# Side-chain replacements in a minibinder against a Bacteroidota NlpC/P60 domain-containing protein

Target, an NlpC/P60 domain-containing protein from Bacteroidota: MSKFYAYCKVSISPIRLESKDQSEIISQLLFGELIEVYNINKPWAKIQTLEDNYEGFIDYKHFNILNDKEFEKWSSEISILKIRECKLSTPWGKQRICRGSYISSKKMNFNIGNDNFQIIENTQCDLKTVWEYAIDYINTPYLWGGKSPFGIDCSGLVQIIYRIFNINLPRDADKQSKIGEKIHLNEISSGDLAFFKNDKGEIIHVGICNENRDIIHASGKVKKDKLTSNGIINTESNILTHKLASIKRIT

Starting binder: DVSWASAVLNLRRAAQGAQSGGGRGMSRERLEAYAQEIYRVYREVPDPEEKRRRIEAIAARFLAEVRRQ

A model of the two together, with the target as the first chain:
């Protein structure tokens, strides 16, 4: 079976577990992201994401196919949008894209394949650290499978923020927990990741920490709570909500 | 399963993260050789933990070479 390269041409494309509208959304593609397309059974395409090797089904209308030369060119000039959103002029009109989208590292006017795009807003971002980006997500609603400033899950928050720093983490928290240097709580520093487990010891949650043992995590919404040796204490209720498994430093 | 194209993309992204003063970067040929090593491990090594170890070692050698550029 032949496979094709493609790029995501919409602002956000849901990736579903199964090829149907009611199927669980397991992740999202953002604008400009690269995929391999294995099969198209309209309206569904079976795909794998190139960044994190995530498999699923997307609407076939959400991507344009790239030949090998076009793939090579785009893959060699990617950078990551750092501001929450910006407006893009496209062959099909104006379109907003969000933080984490792939844009040209070289030009405000760029091509992906035969499609011309123009970034028409200032993309300069004054945020400098992982922690500062995490703060900027506070109050974003939790969305299972989400990767955008309008709906995001715990591991998606971590993945998108670290993507901005050119570190490609896996999609799911359990795989994220296997990366980096193990850190003791008394040595925690800004940007460290804390992972949390269920009663079976399985990793089910992740958040971004600072040196003051604050943690920003998506649970109901993105919020700032306190990290202790036992886990997360919700600052409004004073209840332990998540059981600590490990702390990792990605640097 | 990791394809060669996935390895290429991820190595390019890692190189961007490792370069802090505009290092001239690795030639395309060298990058593609590292991508081919990673792809071979995914294809040929059946044990998931050994696969991960070997890929981490290849990525570490790649980043060390990038930083020397």
């Amino acid at each position: 079976m032949s496979k094709f390269y493609a790029y995501c041409k919409v602002s956000i494309s849901p990736i579903r577990l199964e090829s149907k509208d009611q199927s669980e959304i397991i992740s999202q593609l953002l604008f400009g992201e690269l995929i391999e397309v294995y099969n198209i059974n309209k309206p569904w395409a079976k795909i794998q994401t190139l960044e994190d090797n995530y498999e699923g089904f997307i609407d076939y209308k959400h991507f344009n196919i790239l030949n090998d030369k076009e793939f090579e060119k785009w893959s060699s000039e990617i950078s990551i949008l750092k501001i929450r959103e910006c407006k893009l002029s496209t062959p099909w009109g104006k379109q907003r894209i969000c933080r984490g989208s792939y844009i040209s590292s070289k030009k405000m006017n760029f091509n992906i394949g035969n499609d011309n795009f123009q970034i028409i807003e200032n993309t300069q971002c004054d945020l400098k650290t992982v922690w500062e980006y995490a703060i900027d997500y506070i109050n974003t609603p939790y969305l299972w499978g989400g990767k955008s400033p309008f709906g995001i899950d715990c591991s998606g928050l971590v993945q998108i923020i670290y993507r901005i720093f050119n570190i490609n983490l896996p999609r799911d928290a359990d795989k994220q927990s296997k990366i980096g240097e193990k850190i003791h709580l008394n040595e925690i520093s800004s940007g460290d990741l804390a992972f949390f487990k269920n009663d079976k010891g399985e990793i089910i949650h992740v958040g971004i920490c600072n040196e003051n043992r604050d943690i920003i995590h998506a649970s109901g919404k993105v919020k700032k709570d306190k990290l202790t040796s036992n886990g997360i204490i919700n600052t409004e209720s004073n209840i332990l909500t998540h059981k600590l498994a490990s702390i990792k430093r990605i640097t | 399963d990791v394809s060669w194209a996935s390895a290429v993309l991820n190595l390019r992204r890692a190189a961007q993260g490792a370069q802090s003063g505009g290092g001239r970067g690795m030639s395309r040929e060298r990058l593609e050789a590292y991508a081919q090593e990673i792809y071979r491990v995914y294809r040929e090594v059946p044990d998931p933990e050994e696969k991960r170890r070997r890929i981490e070692a290849i990525a570490a050698r790649f980043l060390a070479e990038v930083r020397r550029q």

All structures and binding effects described here were computed, not measured.

## 1. R28Q

The R28Q variant was predicted to be a weaker binder than the starting design. Arg28, in the binder's second helix, had lain against target Glu72 and formed a salt bridge with it. Glutamine is shorter and neutral, so losing that charge pair was a plausible cause, although the variant could not be placed reliably on the target. The starting design remained the baseline.

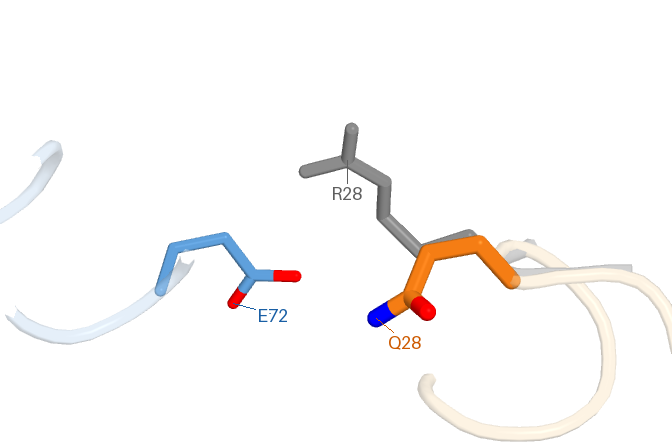
R28Q laid onto the earlier pose near target Glu72, with the old side chain gray, the new one orange and the target's residues blue. In every panel, a dashed line is a polar contact in that particular model; the description keeps to bonds found in a majority of the models.

## 2. V2Y + L9M

Incorporating V2Y + L9M reduced predicted affinity sharply. Binder Val2, in the N-terminal loop, had only grazed target Asn53, while Leu9 in the first helix rested on target Leu50 and Glu51. Flexible methionine may have fitted that spot less well, or the bulky tyrosine may have interfered. No dependable pose emerged to tell these apart, and both were dropped.

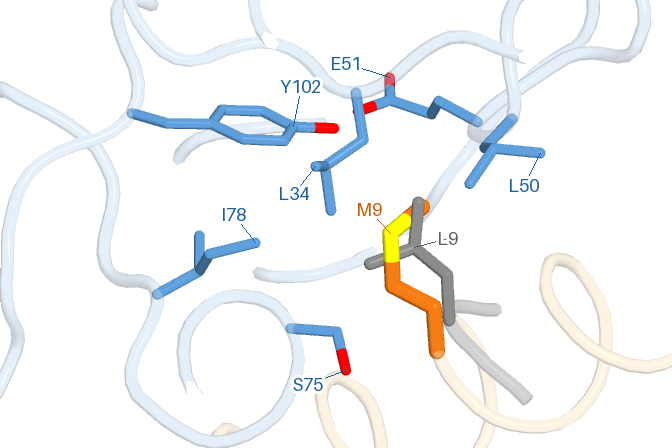
L9M among target Leu34, Leu50, Glu51 and Ser75.

## 3. Y39I

What Y39I produced was tighter predicted binding. Tyr39, in the binder's second helix, had made no lasting contact with the target, whereas isoleucine packed against Glu72. Binder Trp4 also settled onto target Tyr5 and Phe71, hydrogen bonding to the tyrosine.

The smaller side chain probably let the binder seat differently. That apparently outweighed losing binder Ser3's hydrogen bond to target Glu36, along with Arg12's salt bridge and Arg28's packing at target Glu72. This design became the baseline.

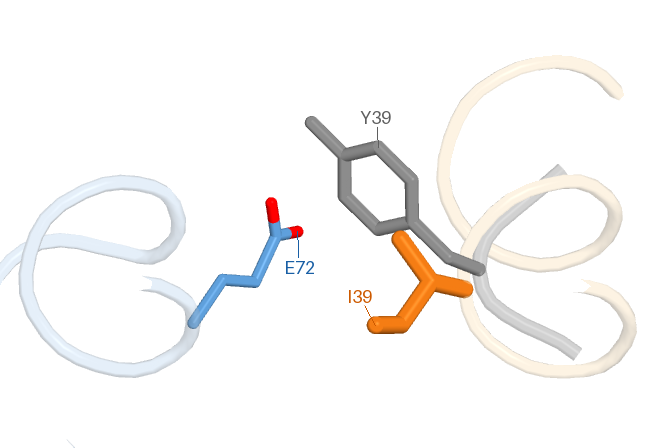
Y39I beside target Glu72, with the old binder laid onto the new pose.

## 4. D1N + R12Y + Q16R + S20E

In the modelled complex, the D1N + R12Y + Q16R + S20E variant bound more favorably than the baseline. Along the binder's first helix, Arg16 kept glutamine's hydrogen bond to the backbone of target Ile78, and its longer side chain also hydrogen bonded to Ser105 and lay against Asn166. Glu20 reached a hydrogen bond with target Asn166, where serine had made no stable contact.

Tyr12 still covered target Ser75 and Ser76 but gave up arginine's hydrogen bonds, and Asn1 merely brushed target Asn53. Binder Arg13 gained a salt bridge to target Glu51, though it also came near the like-charged Arg163. The added reach at positions 16 and 20 was an attractive explanation, but no replacement was isolated. All four were carried forward.

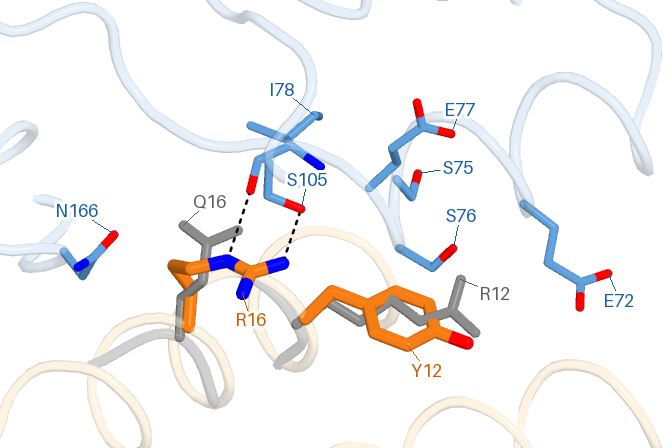
Q16R and R12Y with target Ser75, Ser76, Ile78, Ser105 and Asn166.

## 5. N10P + R13V + R16L + R43W

With N10P + R13V + R16L + R43W, predicted binding suffered badly. Binder Asn10 had hydrogen bonded to target Asn168 and the Glu51 backbone. Arg13 had linked target Glu51, Asn166, Asn168 and the Arg163 backbone, Arg16 had bonded to Ile78 and Ser105, and Arg43 in the second helix had paired with Glu72.

The nonpolar substitutes could not reproduce this network, and proline tends to disrupt a helix. The model found no convincing pose, so the damage could not be apportioned. The baseline stood.

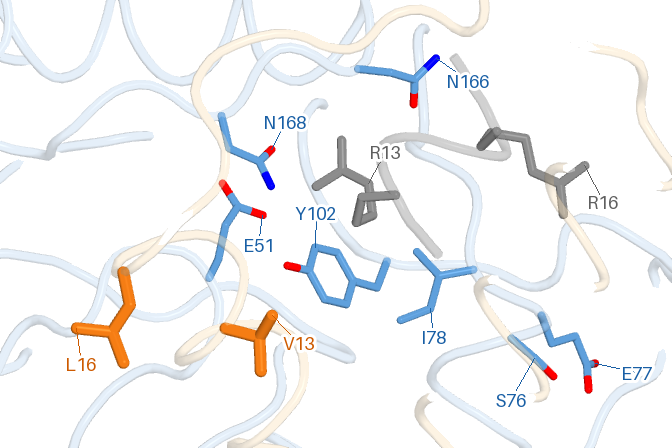
R13V and R16L laid onto the earlier pose near target Glu51, Ile78, Asn166 and Asn168.

## 6. L11I + Y42N

According to the model, L11I + Y42N likely enhanced binding. In the binder's second helix, Tyr42 had scarcely reached target Asp68, while the compact amide of Asn42 hydrogen bonded to it. Position 11, in the first helix, had no persistent target contact with either side chain, so any effect there was presumably indirect.

Binder Trp4 gained packing on target Asp68, Leu9 on Leu34, and Asn10 bonded to the Leu50 backbone, while Ser6 lost its packing on Leu50. The pair entered the baseline together.

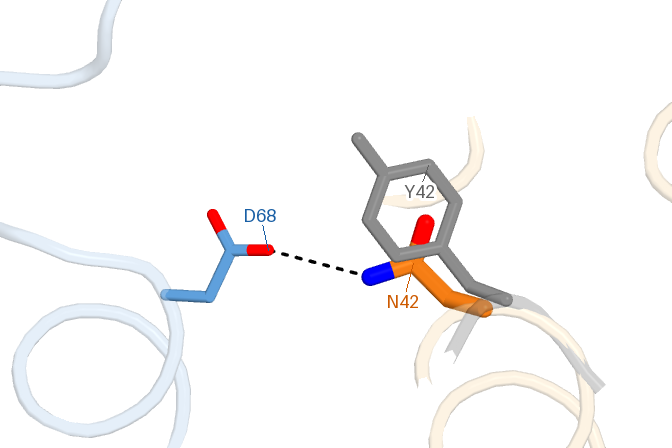
Y42N next to target Asp68.

## 7. A7I + N10T + Y12R + R43L

The A7I + N10T + Y12R + R43L variant was a far weaker predicted binder than the baseline. Binder Thr10 only skimmed target Asn168, where asparagine had bonded to that residue and to the backbones of Leu50 and Glu51. Leu43 lost the salt bridge to target Glu72.

Arg12 added hydrogen bonds to target Ser75 and the Glu72 backbone, and position 7 stayed off the interface. The lost polar contacts at 10 and 43 were the likeliest causes, and nothing was kept.

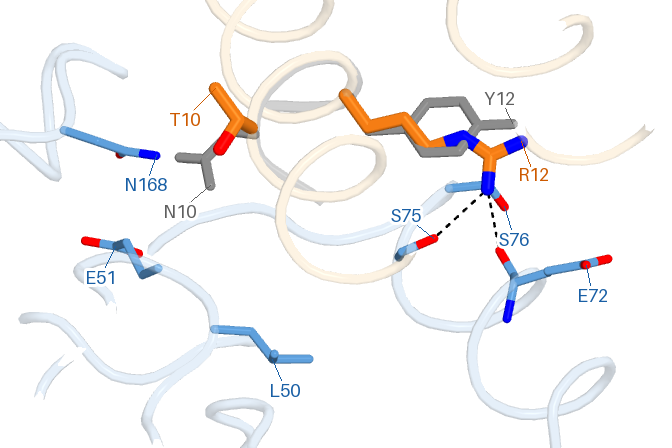
Y12R and N10T with target Leu50, Glu51, Glu72, Ser75, Ser76 and Asn168.

## 8. P46E

Incorporating P46E did not appreciably alter predicted affinity. Position 46 lay in a binder loop, and neither proline nor glutamate engaged the target, so the new charge had no evident partner there. The baseline kept proline.

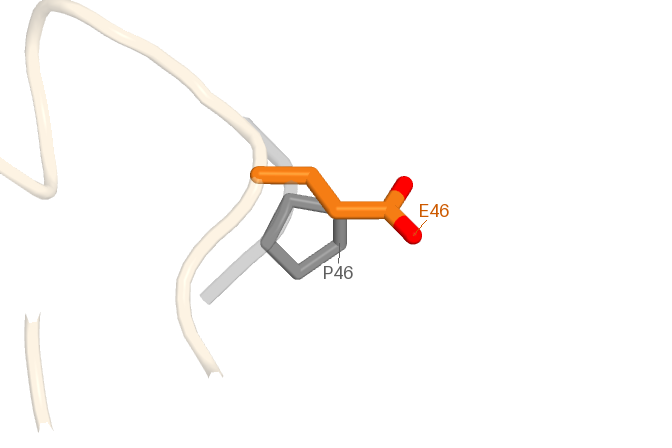
P46E, with no target residue close enough to be drawn.

## 9. S3N + L9V + N10S + R16N

What S3N + L9V + N10S + R16N produced was much weaker computed binding. Binder Leu9 had spanned target Leu34, Leu50, Glu51 and Ser75, but valine touched only Leu50 and Phe71. Ser10 kept the bond to target Asn168 and lost those to the backbone. Asn16 held the target Ile78 backbone but no longer reached Ser76, Ser105 or Asn166.

Asn3 gained a hydrogen bond to target Glu36, apparently too little to offset the shortened side chains along the first helix. The set was discarded.

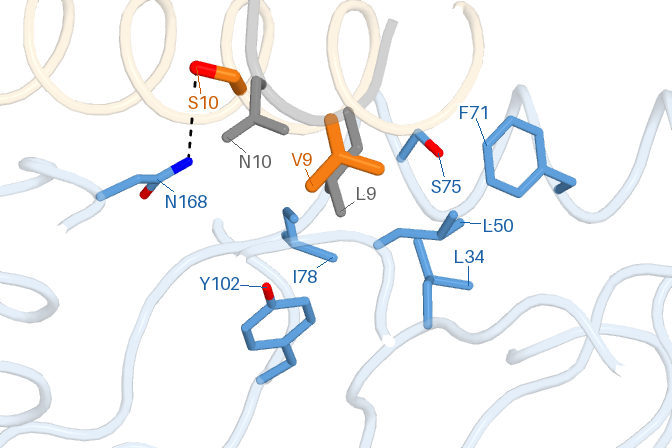
L9V and N10S near target Leu34, Leu50, Phe71 and Asn168.

## 10. Y12D + R13A + R16S + I39V

In the modelled complex, the Y12D + R13A + R16S + I39V variant bound far less favorably than the baseline. Alanine and serine removed the long arginines that had tied the binder's first helix to the region around target Asn166. Asp12 replaced the ring over target Ser75 and Ser76 with a negative charge near Glu72, and Val39 trimmed another Glu72 neighbor. Any of these could have mattered, and the pose was too uncertain to say which. The baseline was retained.

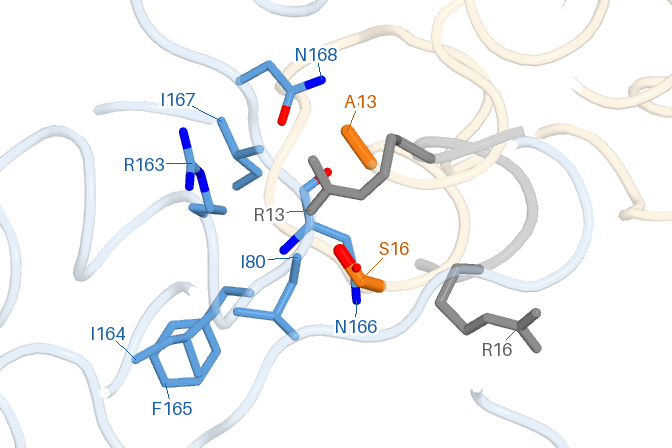
R13A and R16S laid onto the earlier pose near target Ile80, Arg163, Asn166 and Asn168.

## 11. I11L + P46E

With I11L + P46E, predicted binding suffered. Neither position contacted the target before or after. Because P46E alone had been neutral, the return to leucine was the likelier cause, which suggested that Ile11 had contributed in design 6.

Binder Trp4, Val8 and Leu9 lost packing on target Glu72, Phe71 and Leu34 respectively, while Arg16 gained some on Ser79. Isoleucine may have helped position the first helix, and it stayed in the baseline.

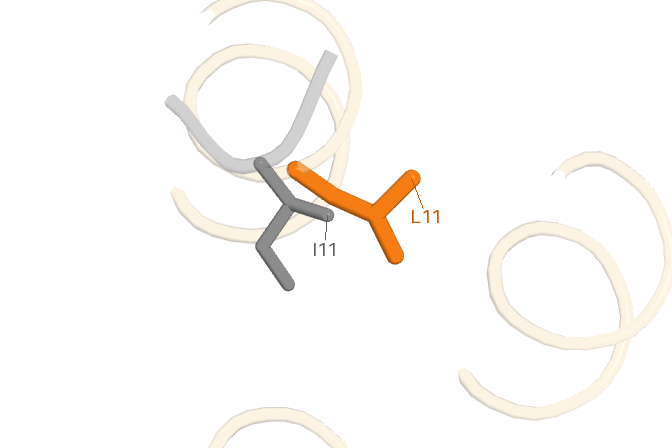
I11L, with no target residue near enough to be shown.

## 12. L9I

By the model's account, L9I likely diminished binding. Binder Ile9 kept target Leu34 and Leu50 and picked up Phe71, but let go of Glu51 and Ser75. Binder Val8 also lost target Phe71, and Asn10 lost its bond to the Leu50 backbone.

The two isomers are equally large, so shape probably decided the matter. Isoleucine branches close to the backbone, as does the valine of design 9, which lost Glu51 and Ser75 too. Leu9 was kept.

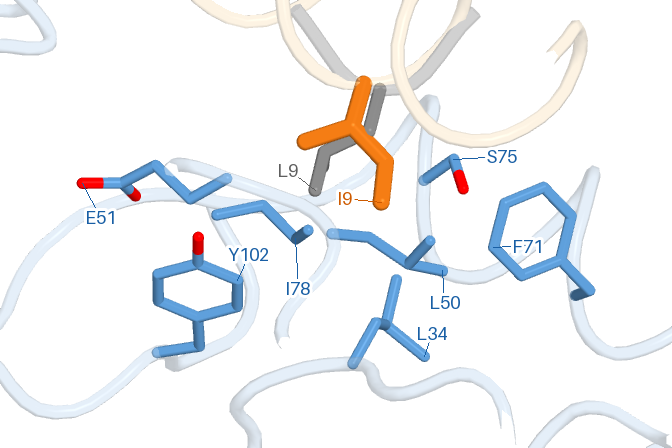
L9I among target Leu34, Leu50, Glu51, Phe71 and Ser75.

## 13. G23S

The G23S variant was about the same as the baseline in predicted binding. Position 23 sat in the loop between the binder's first two helices and made no regular target contact as either residue. The added hydroxyl apparently offered nothing, and glycine remained.

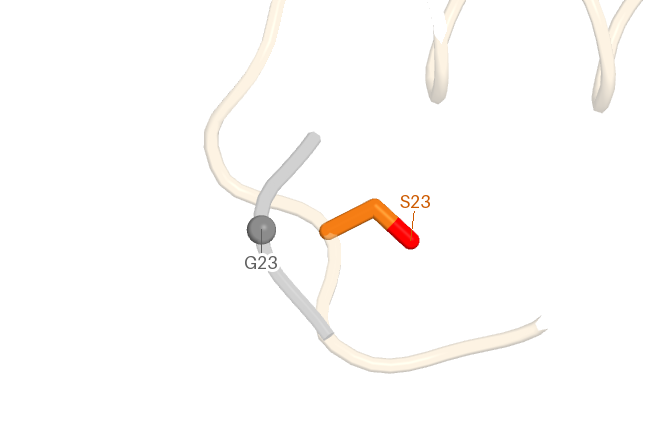
G23S, with no target residue within drawing range.

## 14. Y12F + I39L

Incorporating Y12F + I39L reduced predicted affinity. Binder Phe12 lay on target Ser75 and Ser76 as tyrosine had, and Leu39 still touched target Glu72. Binder Trp4 lost its packing on Glu72, while Ser6 regained target Leu50. These small shifts did not clearly explain the result or separate the missing hydroxyl from the altered branching. Neither replacement was adopted.

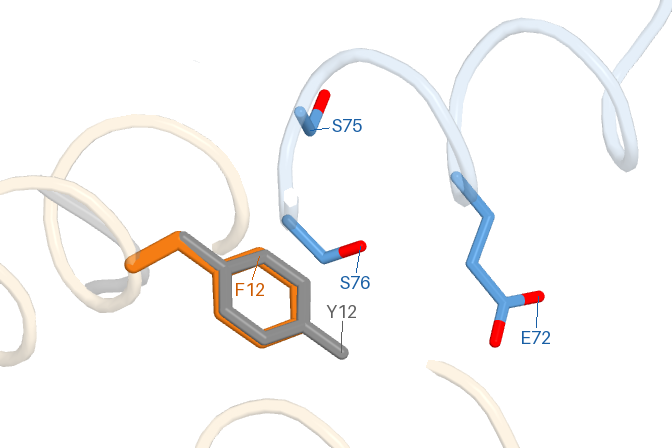
Y12F beside target Glu72, Ser75 and Ser76.

## 15. E20N + N42D

What E20N + N42D produced was much weaker predicted binding. The shorter binder Asn20 lost glutamate's hydrogen bond to target Asn166. Asp42 lost the bond to target Asp68, plausibly because a carboxylate lacks the amide's donor group and repels another acid.

Binder Ser6 also lost its bonds to target Leu50 and Asn53, and Arg28 drew near the like-charged target Lys106. A new bond from Tyr12 to target Glu72 did not appear to compensate, so the baseline held.

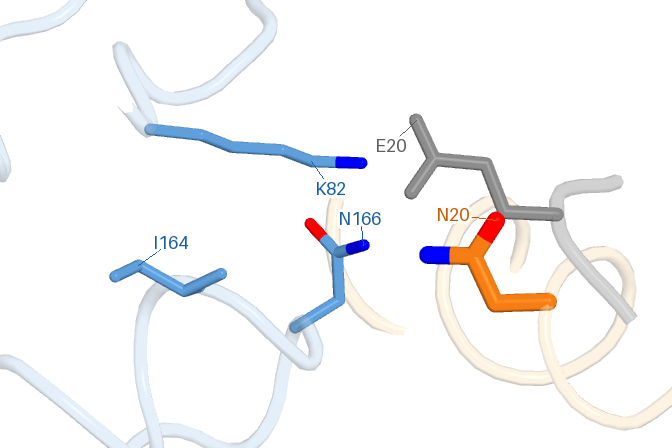
E20N near target Lys82, Ile164 and Asn166.

## 16. N10E

In the modelled complex, the N10E variant bound less favorably than the baseline. Binder Glu10 made only glancing contact with target Asn168, and the bonds to the Leu50 and Glu51 backbones disappeared, as did Ser6's bonds to target Leu50 and Asn53.

Asparagine's amide seemed to have the right length and donor geometry for this loop. Threonine and serine had lost the same backbone bonds, though alongside other replacements. Asn10 stayed.

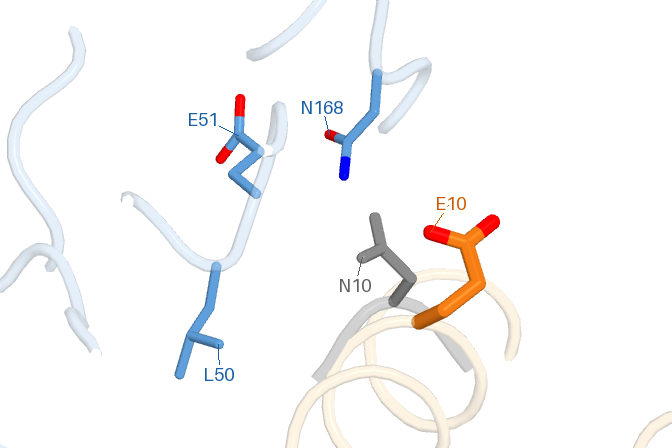
N10E with target Leu50, Glu51 and Asn168.

## 17. Y12R

With Y12R, predicted binding was essentially unaffected. Binder Arg12 covered target Ser75 and Ser76 and added hydrogen bonds to Ser75 and the Glu72 backbone. In a possibly even trade, binder Leu9 lost target Ser75, and Arg13 lost its links to Glu51 and Asn168. This suggested that position 12 had driven neither the gain in design 4 nor the loss in design 7. Tyrosine was retained.

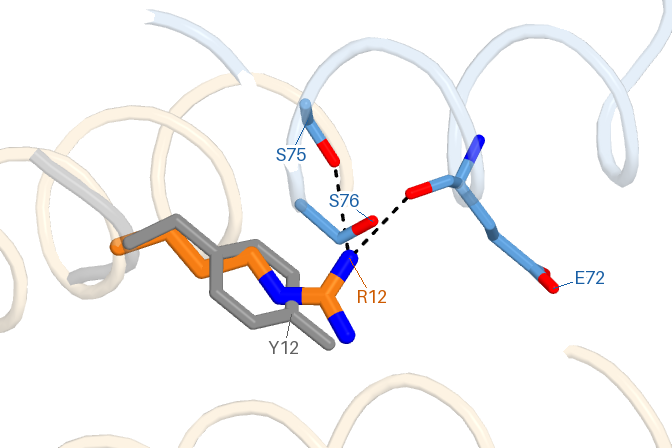
Y12R beside target Glu72, Ser75 and Ser76.

## What the predictions favor

Design 6 was the best overall, carrying D1N + L11I + R12Y + Q16R + S20E + Y39I + Y42N. It had a confidently modelled interface and far better predicted binding than the start.

Final binder: NVSWASAVLNIYRAARGAQEGGGRGMSRERLEAYAQEIIRVNREVPDPEEKRRRIEAIAARFLAEVRRQ

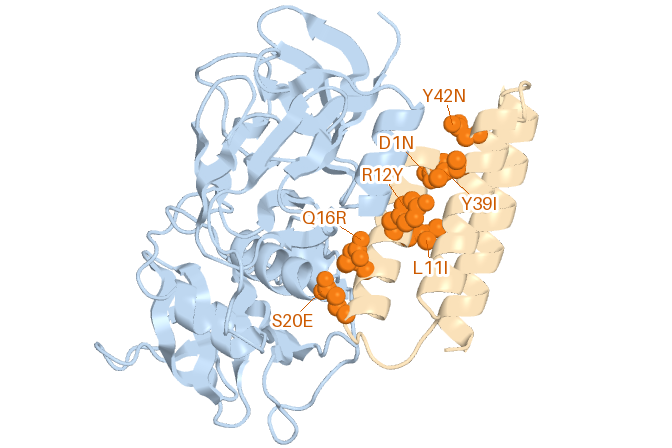
The final complex, with the target pale blue, the binder pale orange and side chains that differ from the start as orange spheres.

The predictions favored a first helix that laid Trp4, Ala5, Val8 and Leu9 over the target patch formed by Tyr5, Leu34, Leu50 and Phe71, with leucine preferred at 9. Beside these, binder Ser6 and Asn10 hydrogen bonded to the backbone of the target's Leu50 loop. Position 12 accepted either tyrosine or arginine over target Ser75 and Ser76. Long polar side chains, Arg13, Arg16 and Glu20, suited the region around target Asn166, though they were only tested in combinations.

On the second helix, the model favored Ile39 against target Glu72, with a neutral hydrogen-bond donor at 42 for Asp68 and arginine at 43 for Glu72, these last two also never isolated. Arg28 helped in the starting design but was outside the final interface. Ile11 appeared to help indirectly, while the replacements at loop positions 23 and 46 made little difference.

The changes to avoid, by these predictions, were branching near the backbone at 9, replacing Asn10, shortening the arginines or making them nonpolar, and placing an acid opposite target Asp68.